Researcher: A loop lysine, held between aromatic rings and a glutamate from an antibody Fv, marks this site on uncharacterized protein C21B10.02 of Schizosaccharomyces pombe.

The target: MSDEAYAAFLETANKPVPSYSGDSSQLPSKWLRSSKNMLEDPSFKTLAGKVKDEYFVSESDEKFHPICIDNIPDEFEEIDAKTFDPHQKYKKVIHAIEQSSGSKDIHYFSYEESSTKTVYYVLAHLNDNKWFGVATVGIYT

The starting Fv: VH: QVQLQESGAGLVKPSETLSLTCGVAGGSISGYFWSWIRQPPGKGLEWIGEISFRGLTNYNPSLKSRVTISVDTSKSQFSLKLSSVTAADTAVYYCARLGAGDGSLFKFDYWGQGTLVTVSS VL: DIQMTQSPSILSASVGDRVTITCRASQSIDGELAWYQQKPGKAPTLVIYDASKLASGVPSRFSGTESGTEFTLTISSLQPDDFATYYCQQSKSKVLTFGQGTKLEIK

Co-folded model of the target and the binder:
């Protein structure tokens, strides 16, 4: 990733996330790093349908957005399941990812966008470093 | 109605490879995990491993070095190969679907009838 | 690996009895537990999923509970059809495991 491409990624990552119906086509384009073949996978629509009524609860309730990433950016911090979900509130979302992806190899990542805003990624590792799952936002003040 | 049926040789010689196929009828392979489970005579159930529609596998660590599970989605089949068998591998072998419909967690909701495989010279 | 320990190994009971079978997980499984019934020469069949939910077609005399890492299967009034071997199974881990089984037999 060039310095210009990285700077553009960071600038987009600091913008407010638009309101979504759970369809990944609604995410800012710079958050989607997948190939077109992954976006066309029926698993996207299946996952979107399964998580459309699920919310990540912090100081604000935020939707889960299906996402497909070809590679994990170096800026992402891998966290464990208990850091993301200490009270086991999101089992339905984790399960939806496993079923729609066909992978139980679930990894959790965080990206601190600001002092009050953290983006979380819950991703199943498929193959060839392809990753399929959801993104959401935690608000902390 | 989903139906699963095991097939393969019922007698295998020691040191050879046990090979079974599970046919899946009346339902989709996609969206589920597919397992092999065995039961030695008079003993309990032992999970061998699973495969998804994408061909991704998870194996019982105690068997992992000898197990290969594969899937053929075009034939609605998945298979088990267990290499280097001994008498300890004599068991009834089941195939089963691991599913989680309507927000439930995973459970084995459909099983094949089972097939006895005897390891004997 | 998550080990599942069932007790008792063998339970003798009469028709009409209330019976309870226990399964203990070696670590937290967050309710990802199922119970199966198996009769001689037959494949297992699902009885309870999600620790406490009754599978389709299973009589309401069957119930399941969860308390921490301890899970129970209860049959409120035992019928002749209920004499079988029962297995618990966890699906929290990628490595699935069964309990060793409880044989429920006629007294």
């Amino acid at each position: 990733m060039s310095d210009e491409a990285y700077a553009a990624f960071l600038e987009t990552a600091n913008k407010p996330v638009p309101s979504y119906s759970g369809d990944s086509s609604q995410l800012p384009s710079k958050w989607l790093r997948s190939s077109k073949n992954m976006l066309e996978d029926p698993s996207f629509k299946t996952l979107a349908g399964k998580v459309k009524d699920e919310y990540f609860v912090s100081e604000s309730d935020e939707k889960f957005h299906p996402i497909c990433i070809d590679n994990i950016p170096d800026e992402f911090e891998e966290i464990d399941a208990k850091t993301f979900d200490p009270h086991q509130k999101y089992k339905k979302v984790i399960h939806a990812i496993e079923q729609s992806s066909g992978s139980k190899d679930i990894h959790y990542f965080s990206y601190e966008e600001s002092s009050t805003k953290t983006v979380y990624y819950v991703l199943a590792h498929l193959n060839d470093n392809k990753w399929f799952g959801v993104a959401t936002v935690g608000i902390y003040t | 109605q989903v139906q699963l049926q095991e097939s393969g040789a019922g007698l295998v010689k020691p040191s050879e490879t046990l090979s079974l196929t599970c046919g899946v009828a009346g339902g989709s392979i996609s969206g589920y995990f597919w397992s092999w489970i065995r039961q030695p005579p008079g003993k309990g159930l032992e999970w061998i491993g699973e495969i998804s529609f994408r061909g991704l596998t998870n194996y019982n660590p105690s068997l992992k070095s000898r197990v290969t599970i594969s899937v053929d989605t075009s034939k609605s089949q998945f298979s088990l190969k267990l290499s280097s068998v001994t008498a300890a591998d004599t068991a009834v072998y089941y195939c089963a679907r691991l599913g989680a419909g309507d927000g439930s967690l995973f459970k084995f909701d459909y099983w094949g009838q089972g097939t006895l495989v005897t390891v004997s010279s | 690996d998550i080990q599942m320990t069932q007790s008792p190994s063998i339970l003798s009971a009469s028709v009409g009895d209330r019976v309870t079978i226990t399964c203990r997980a070696s670590q937290s499984i967050d309710g990802e537990l199922a119970w199966y019934q198996q009769k001689p020469g037959k494949a297992p069949t699902l009885v309870i999923y999600d620790a406490s939910k009754l599978a389709s077609g299973v009589p309401s005399r069957f119930s399941g509970t969860e308390s921490g890492t301890e899970f129970t299967l209860t049959i409120s009034s035992l019928q002749p059809d209920d004499f079988a071997t029962y297995y618990c199974q966890q699906s929290k881990s990628k490595v699935l495991t069964f309990g060793q089984g409880t044989k429920l037999e006629i007294k």

Modeller: All structures and binding effects here are computed, not measured. H: and L: mark the heavy and light chains, each numbered sequentially; target residues have no prefix. That lysine, K104, pairs with H:E50 and lies against H:F33 and H:F106. Nearby, H:R54 forms a salt bridge with D41.

Researcher: What does H:L98N+L:D30N do?

Modeller: H:L98 grazes K104, while L:D30 rests on Q88 and makes a backbone hydrogen bond with K91. The candidate is predicted to bind slightly better and becomes the baseline. L:N30 adds a hydrogen bond to Q88, H:L105 reaches K91, and H:N98 stays marginal. The new bond may help, though neither edit is isolated.

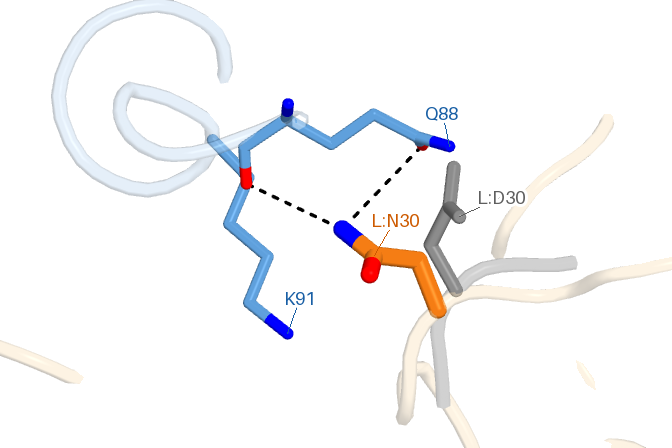
L:D30N beside Q88 and K91, with the old side chain gray, the new orange and target residues blue. Throughout, dashed lines are the polar contacts of just the one model drawn; a bond that most other predictions lack is treated as absent in the text.

Researcher: And H:F33E+H:F53L+H:G99S?

Modeller: The two phenylalanines cover S100 through K104, and H:G99 skims Q99. Predicted binding is far worse, so the baseline stays. No reliable pose emerges, leaving only the inference that stripping both rings from this stretch is costly.

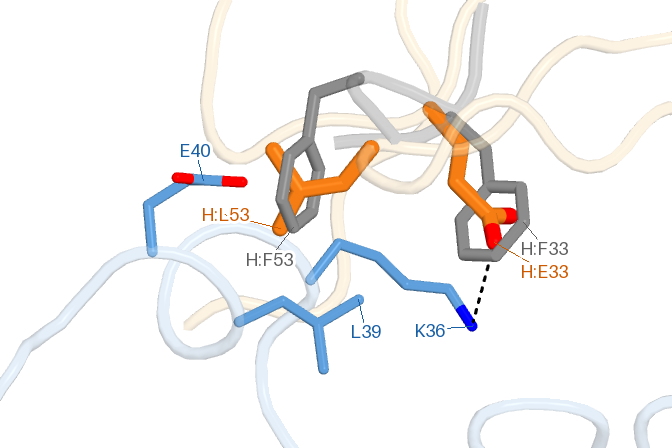
H:F53L+H:F33E with K36, L39 and E40, the old binder overlaid on the new pose.

Researcher: What about H:L56R+L:N30D?

Modeller: H:L56, in CDR-H2, lies against S103 and N127; L:N30 hydrogen-bonds to Q88. This pair is predicted to bind worse and is dropped. Arginine gains a salt bridge with D105 and hydrogen bonds to S103, N127 and the H125 backbone. However, the L:N30 bond disappears, as does packing elsewhere on L126, K91 and Q99, which may outweigh those gains.

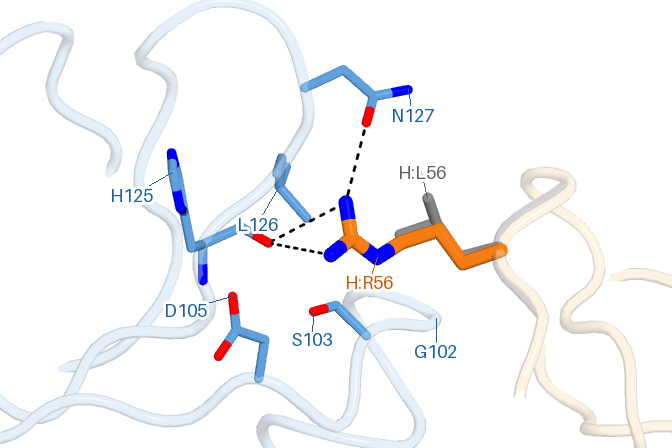
H:L56R among S103, D105, H125 and N127.

Researcher: How does H:G31F+H:N58Y+H:G101D fare?

Modeller: H:G31 has a backbone bond to Q99, H:N58 brushes K104, and H:G101 hardly reaches K50 and Q99. The candidate is predicted to bind better and is carried forward. H:F31 covers P42, S43, T46 and S100; H:Y58 lies along K104 and bonds to its backbone; H:D101 hydrogen-bonds to Q99. L:K94 also pairs with D105. Larger side chains plausibly fill unused space, but no single edit can be credited.

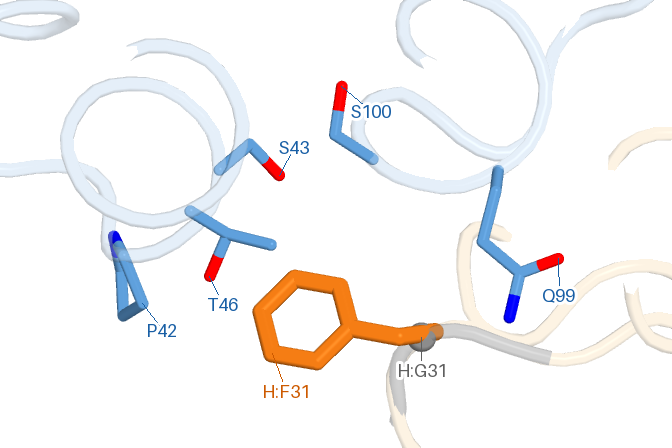
H:G31F beside P42, S43, T46, Q99 and S100.

Researcher: What happens with H:L56I+H:L105G?

Modeller: H:L56 contacts S103 and N127, and H:L105 contacts K91 and H95. Predicted binding is better, making this the baseline. Isoleucine adds L126, while glycine gives up most of its position's contact. Branching nearer the backbone may suit the L126 surface, or shedding the leucine may relax CDR-H3.

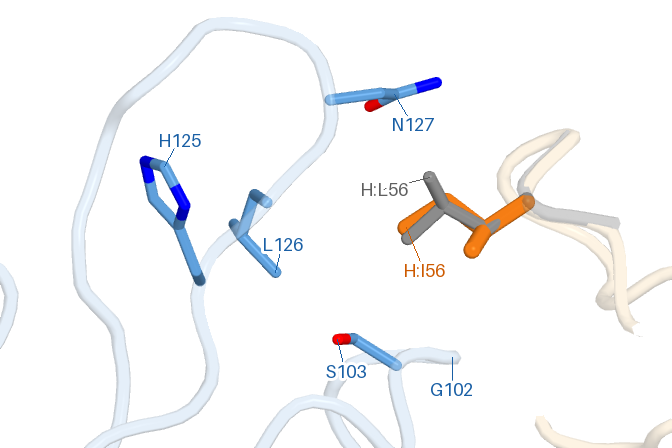
H:L56I beside S103, L126 and N127.

Researcher: And H:A100T+L:N30W?

Modeller: H:A100 has a backbone bond to Q99; L:N30 touches Q88 and K91. The pair is predicted to bind about the same and is not kept. Threonine adds packing against H95 and Q99 without evident benefit. Tryptophan merely repeats asparagine's contacts, suggesting its bulk goes unused.

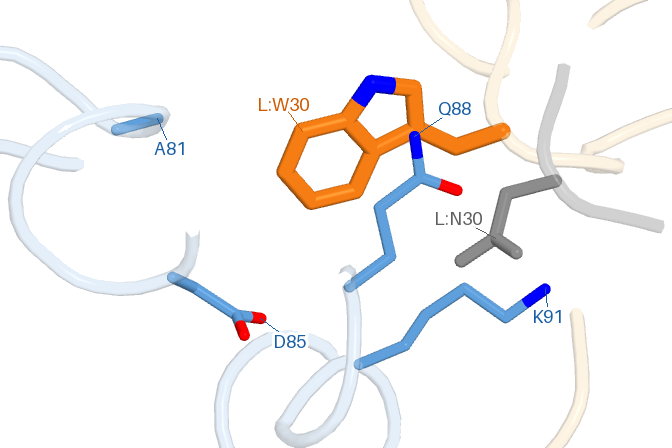
L:N30W near A81, D85, Q88 and K91.

Researcher: What of H:F31G+L:K92Y?

Modeller: H:F31 covers the patch around P42, and L:K92 grazes Q88. Predicted binding hardly moves, so the baseline stands. Glycine loses the ring's packing but keeps the Q99 backbone bond, and tyrosine finds no lasting partner. The ring seems less important than its contacts suggest.

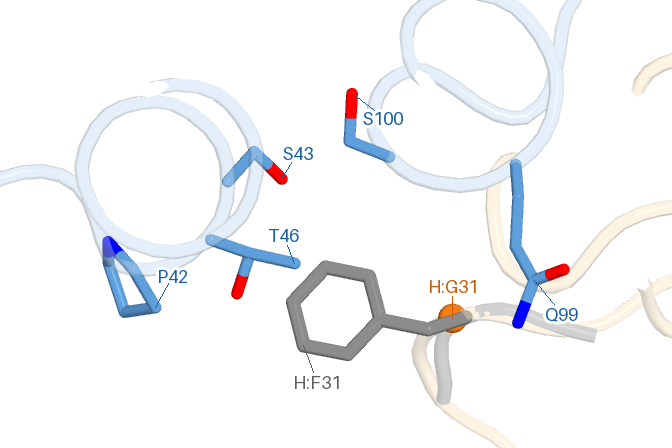
H:F31G with P42, S43, T46, Q99 and S100.

Researcher: How about H:I56H+H:S104G?

Modeller: H:I56 sits on S103, L126 and N127, while H:S104 skims H95. The candidate is predicted to bind similarly and is set aside. Histidine retains that packing, adds G102 and bonds to the N127 backbone; glycine makes a backbone bond with H95. The new bonds may only repay the cost of displacing water.

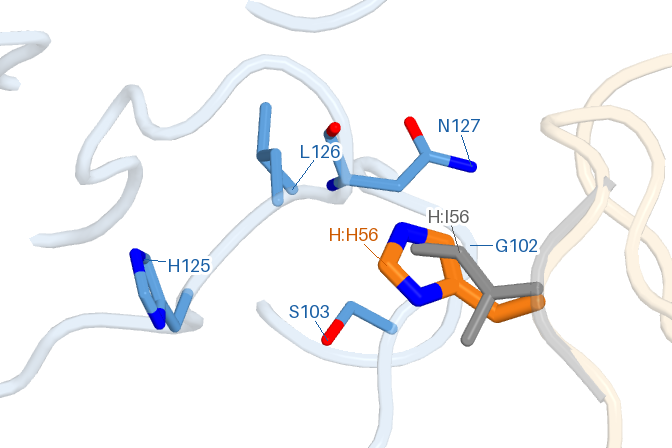
H:I56H among G102, S103, L126 and N127.

Researcher: And H:F31G+H:G105S?

Modeller: H:F31 lies over P42, S43, T46 and S100; H:G105 scarcely meets H95. With predicted binding about level, the baseline remains. H:G31 keeps the Q99 backbone bond, and serine only brushes K91 and H95. Again the ring looks dispensable.

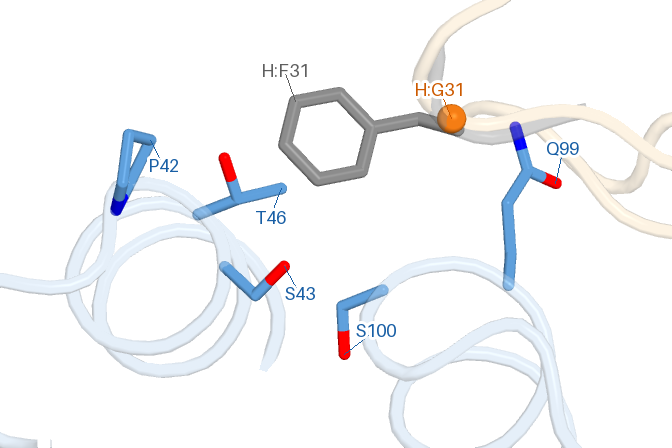
H:F31G near P42, S43, T46, Q99 and S100.

Researcher: What does H:F31G+H:I56R+H:Y58D give?

Modeller: The old residues cover the P42 patch, the L126 surface and K104, respectively. This candidate is predicted to bind worse and is discarded. Glycine keeps only its backbone bond, arginine again pairs with D105, and aspartate loses hold of K104. Since H:F31G is tolerated elsewhere, the other edits are likelier causes. Both candidates with H:R56 lose the packing of H:R54 on L126.

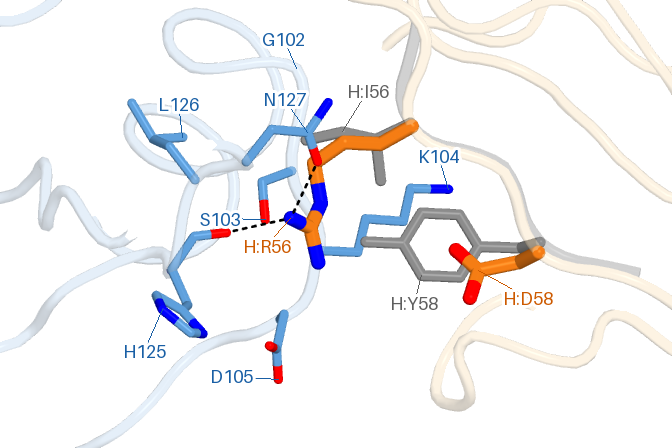
H:I56R+H:Y58D with S103, K104, D105, L126 and N127.

Researcher: How does H:Y32N+L:K92H+L:K94R turn out?

Modeller: H:Y32 skims Q99 and L:K92 skims Q88, while L:K94, in CDR-L3, lies against K104 and pairs with D105. The candidate is predicted to bind much like the baseline and is not adopted. Arginine keeps the salt bridge, adding a bond to the K104 backbone and packing against D105. H:N32 remains peripheral, and L:H92 has no lasting contact. Either positive side chain seems adequate opposite D105.

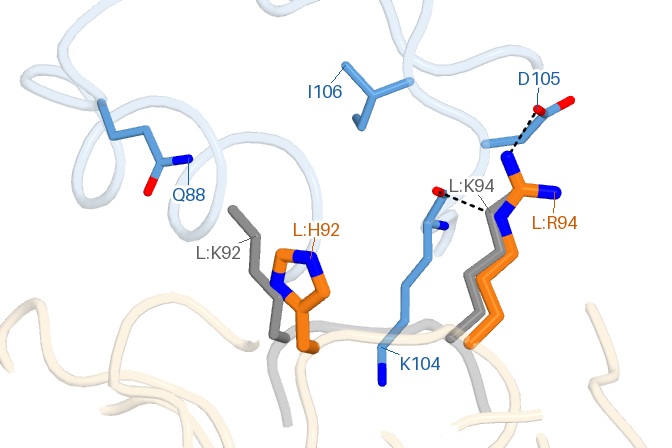
L:K94R+L:K92H with Q88, K104, D105 and I106.

Researcher: What about H:F31A+H:Y58Q+H:N98Q?

Modeller: H:F31 covers the P42 patch and bonds to Q99, H:Y58 holds K104, and H:N98 grazes that lysine. Binding is predicted to be worse, leaving the baseline in place. Neither H:A31 nor H:Q58 keeps a stable contact, and packing elsewhere on S100, L126 and H95 is lost. H:Q98 gains a hydrogen bond to K104, apparently too little to offset the combined losses.

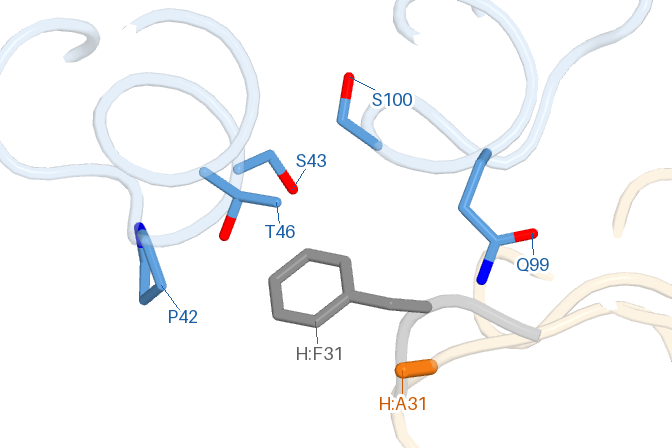
H:F31A beside P42, S43, T46, Q99 and S100.

Researcher: And H:D101S+H:G103D?

Modeller: Both sit in CDR-H3, where H:D101 hydrogen-bonds to Q99 and H:G103 just reaches K92. Predicted binding is about unchanged, and the baseline stays. Neither new residue settles on the target, but H:D102, between them, gains a salt bridge with K50 and a backbone bond with K92. The loop may simply trade one polar contact for others.

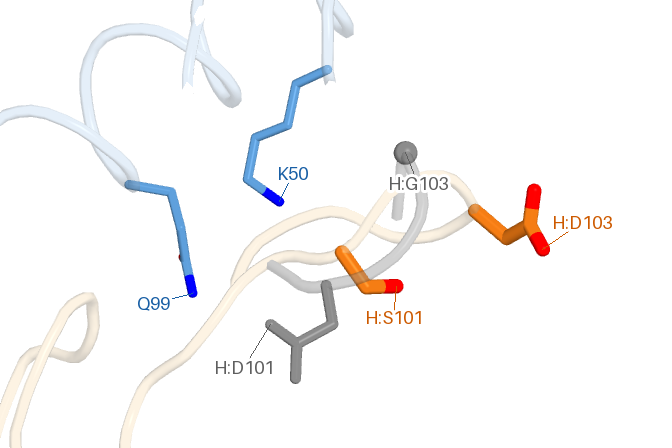
H:D101S+H:G103D near K50 and Q99.

Researcher: What happens with H:F53I+H:R54L?

Modeller: H:F53 covers S100 through G102. H:R54 pairs with D41, rests on L126 and makes hydrogen bonds with S43, S101 and N127. The candidate is predicted to bind far worse and is rejected. The modelled Fv shifts toward the target's N-terminus, with H:I53 on D3, Y6 and A7, and H:L54 on A7 and L10. Leucine cannot reproduce arginine's polar network, which probably anchors the original pose, though the ring is lost at the same time.

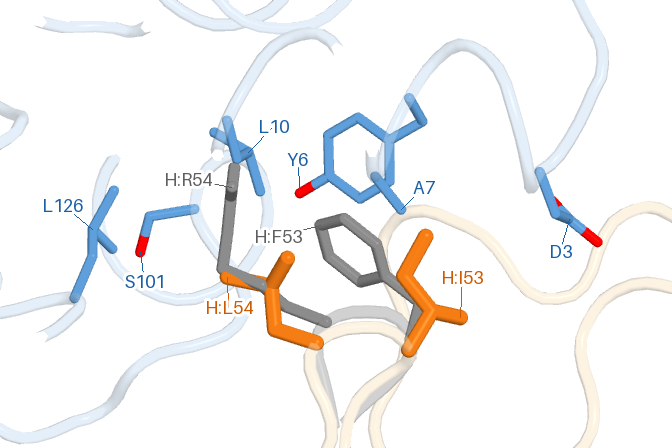
H:R54L+H:F53I with D3, Y6, A7, L10, S101 and L126, the old binder overlaid on the new pose.

Researcher: How about H:F53Q+H:Y58Q?

Modeller: H:F53 lies over S100 through G102, and H:Y58 runs along K104. The pair is predicted to bind about the same and is not kept. H:Q53 only brushes its neighbours and H:Q58 lets go of K104, while L:D50 gains a salt bridge with K91 that may compensate. Neither ring seems essential, which points toward H:F33 and H:R54 in the two large predicted losses, without isolating either.

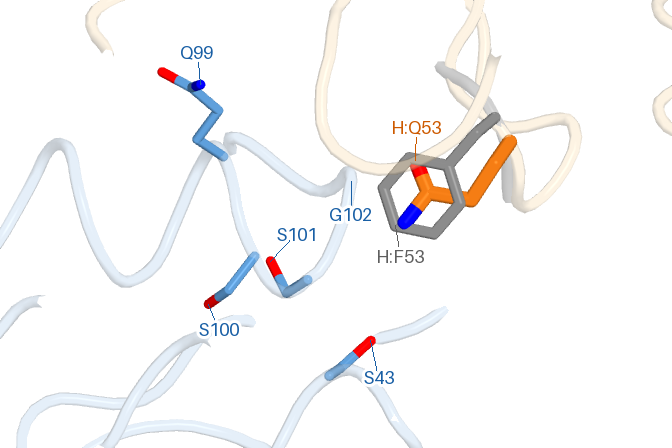
H:F53Q among S43, Q99, S100, S101 and G102.

Researcher: Which design comes out best overall?

Modeller: It is the baseline carrying H:G31F+H:L56I+H:N58Y+H:L98N+H:G101D+H:L105G+L:D30N. It is predicted to bind far better than the start, with a confidently modelled interface.

The final Fv: VH: QVQLQESGAGLVKPSETLSLTCGVAGGSISFYFWSWIRQPPGKGLEWIGEISFRGITYYNPSLKSRVTISVDTSKSQFSLKLSSVTAADTAVYYCARNGADDGSGFKFDYWGQGTLVTVSS VL: DIQMTQSPSILSASVGDRVTITCRASQSINGELAWYQQKPGKAPTLVIYDASKLASGVPSRFSGTESGTEFTLTISSLQPDDFATYYCQQSKSKVLTFGQGTKLEIK

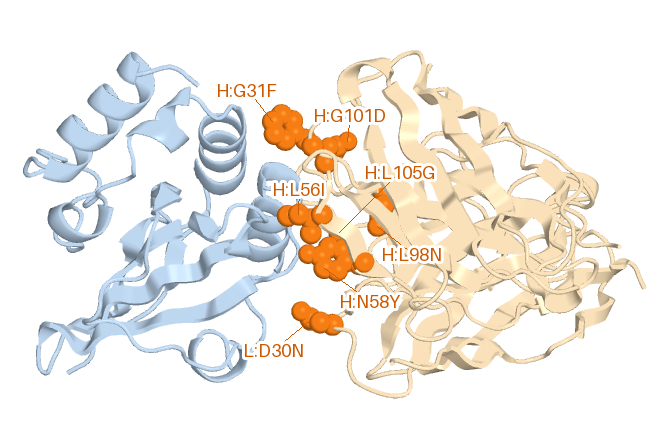
The whole final complex, with the target pale blue, the binder pale orange and the side chains that differ from the start as orange spheres.

Researcher: So what does this target want from a binder?

Modeller: The predictions favor a grip on the stretch from Q99 to D105. K104 sits between an acid at H:E50 and rings at H:F33 and H:F106, and D105 meets lysine or arginine at L:94. Beside them, H:R54 supplies a positive charge for D41 and several hydrogen bonds, while isoleucine or histidine at H:56 covers S103, L126 and N127. A small residue suffices at H:105. The rings at H:31, H:53 and H:58 add packing, but each can be lost in some combination without predicted cost.

The predictions argue against arginine at H:56, despite its salt bridge, and against changing H:F31 and H:Y58 together, although these always come with other edits. Above all, they disfavor the combinations that remove H:F33 or H:R54.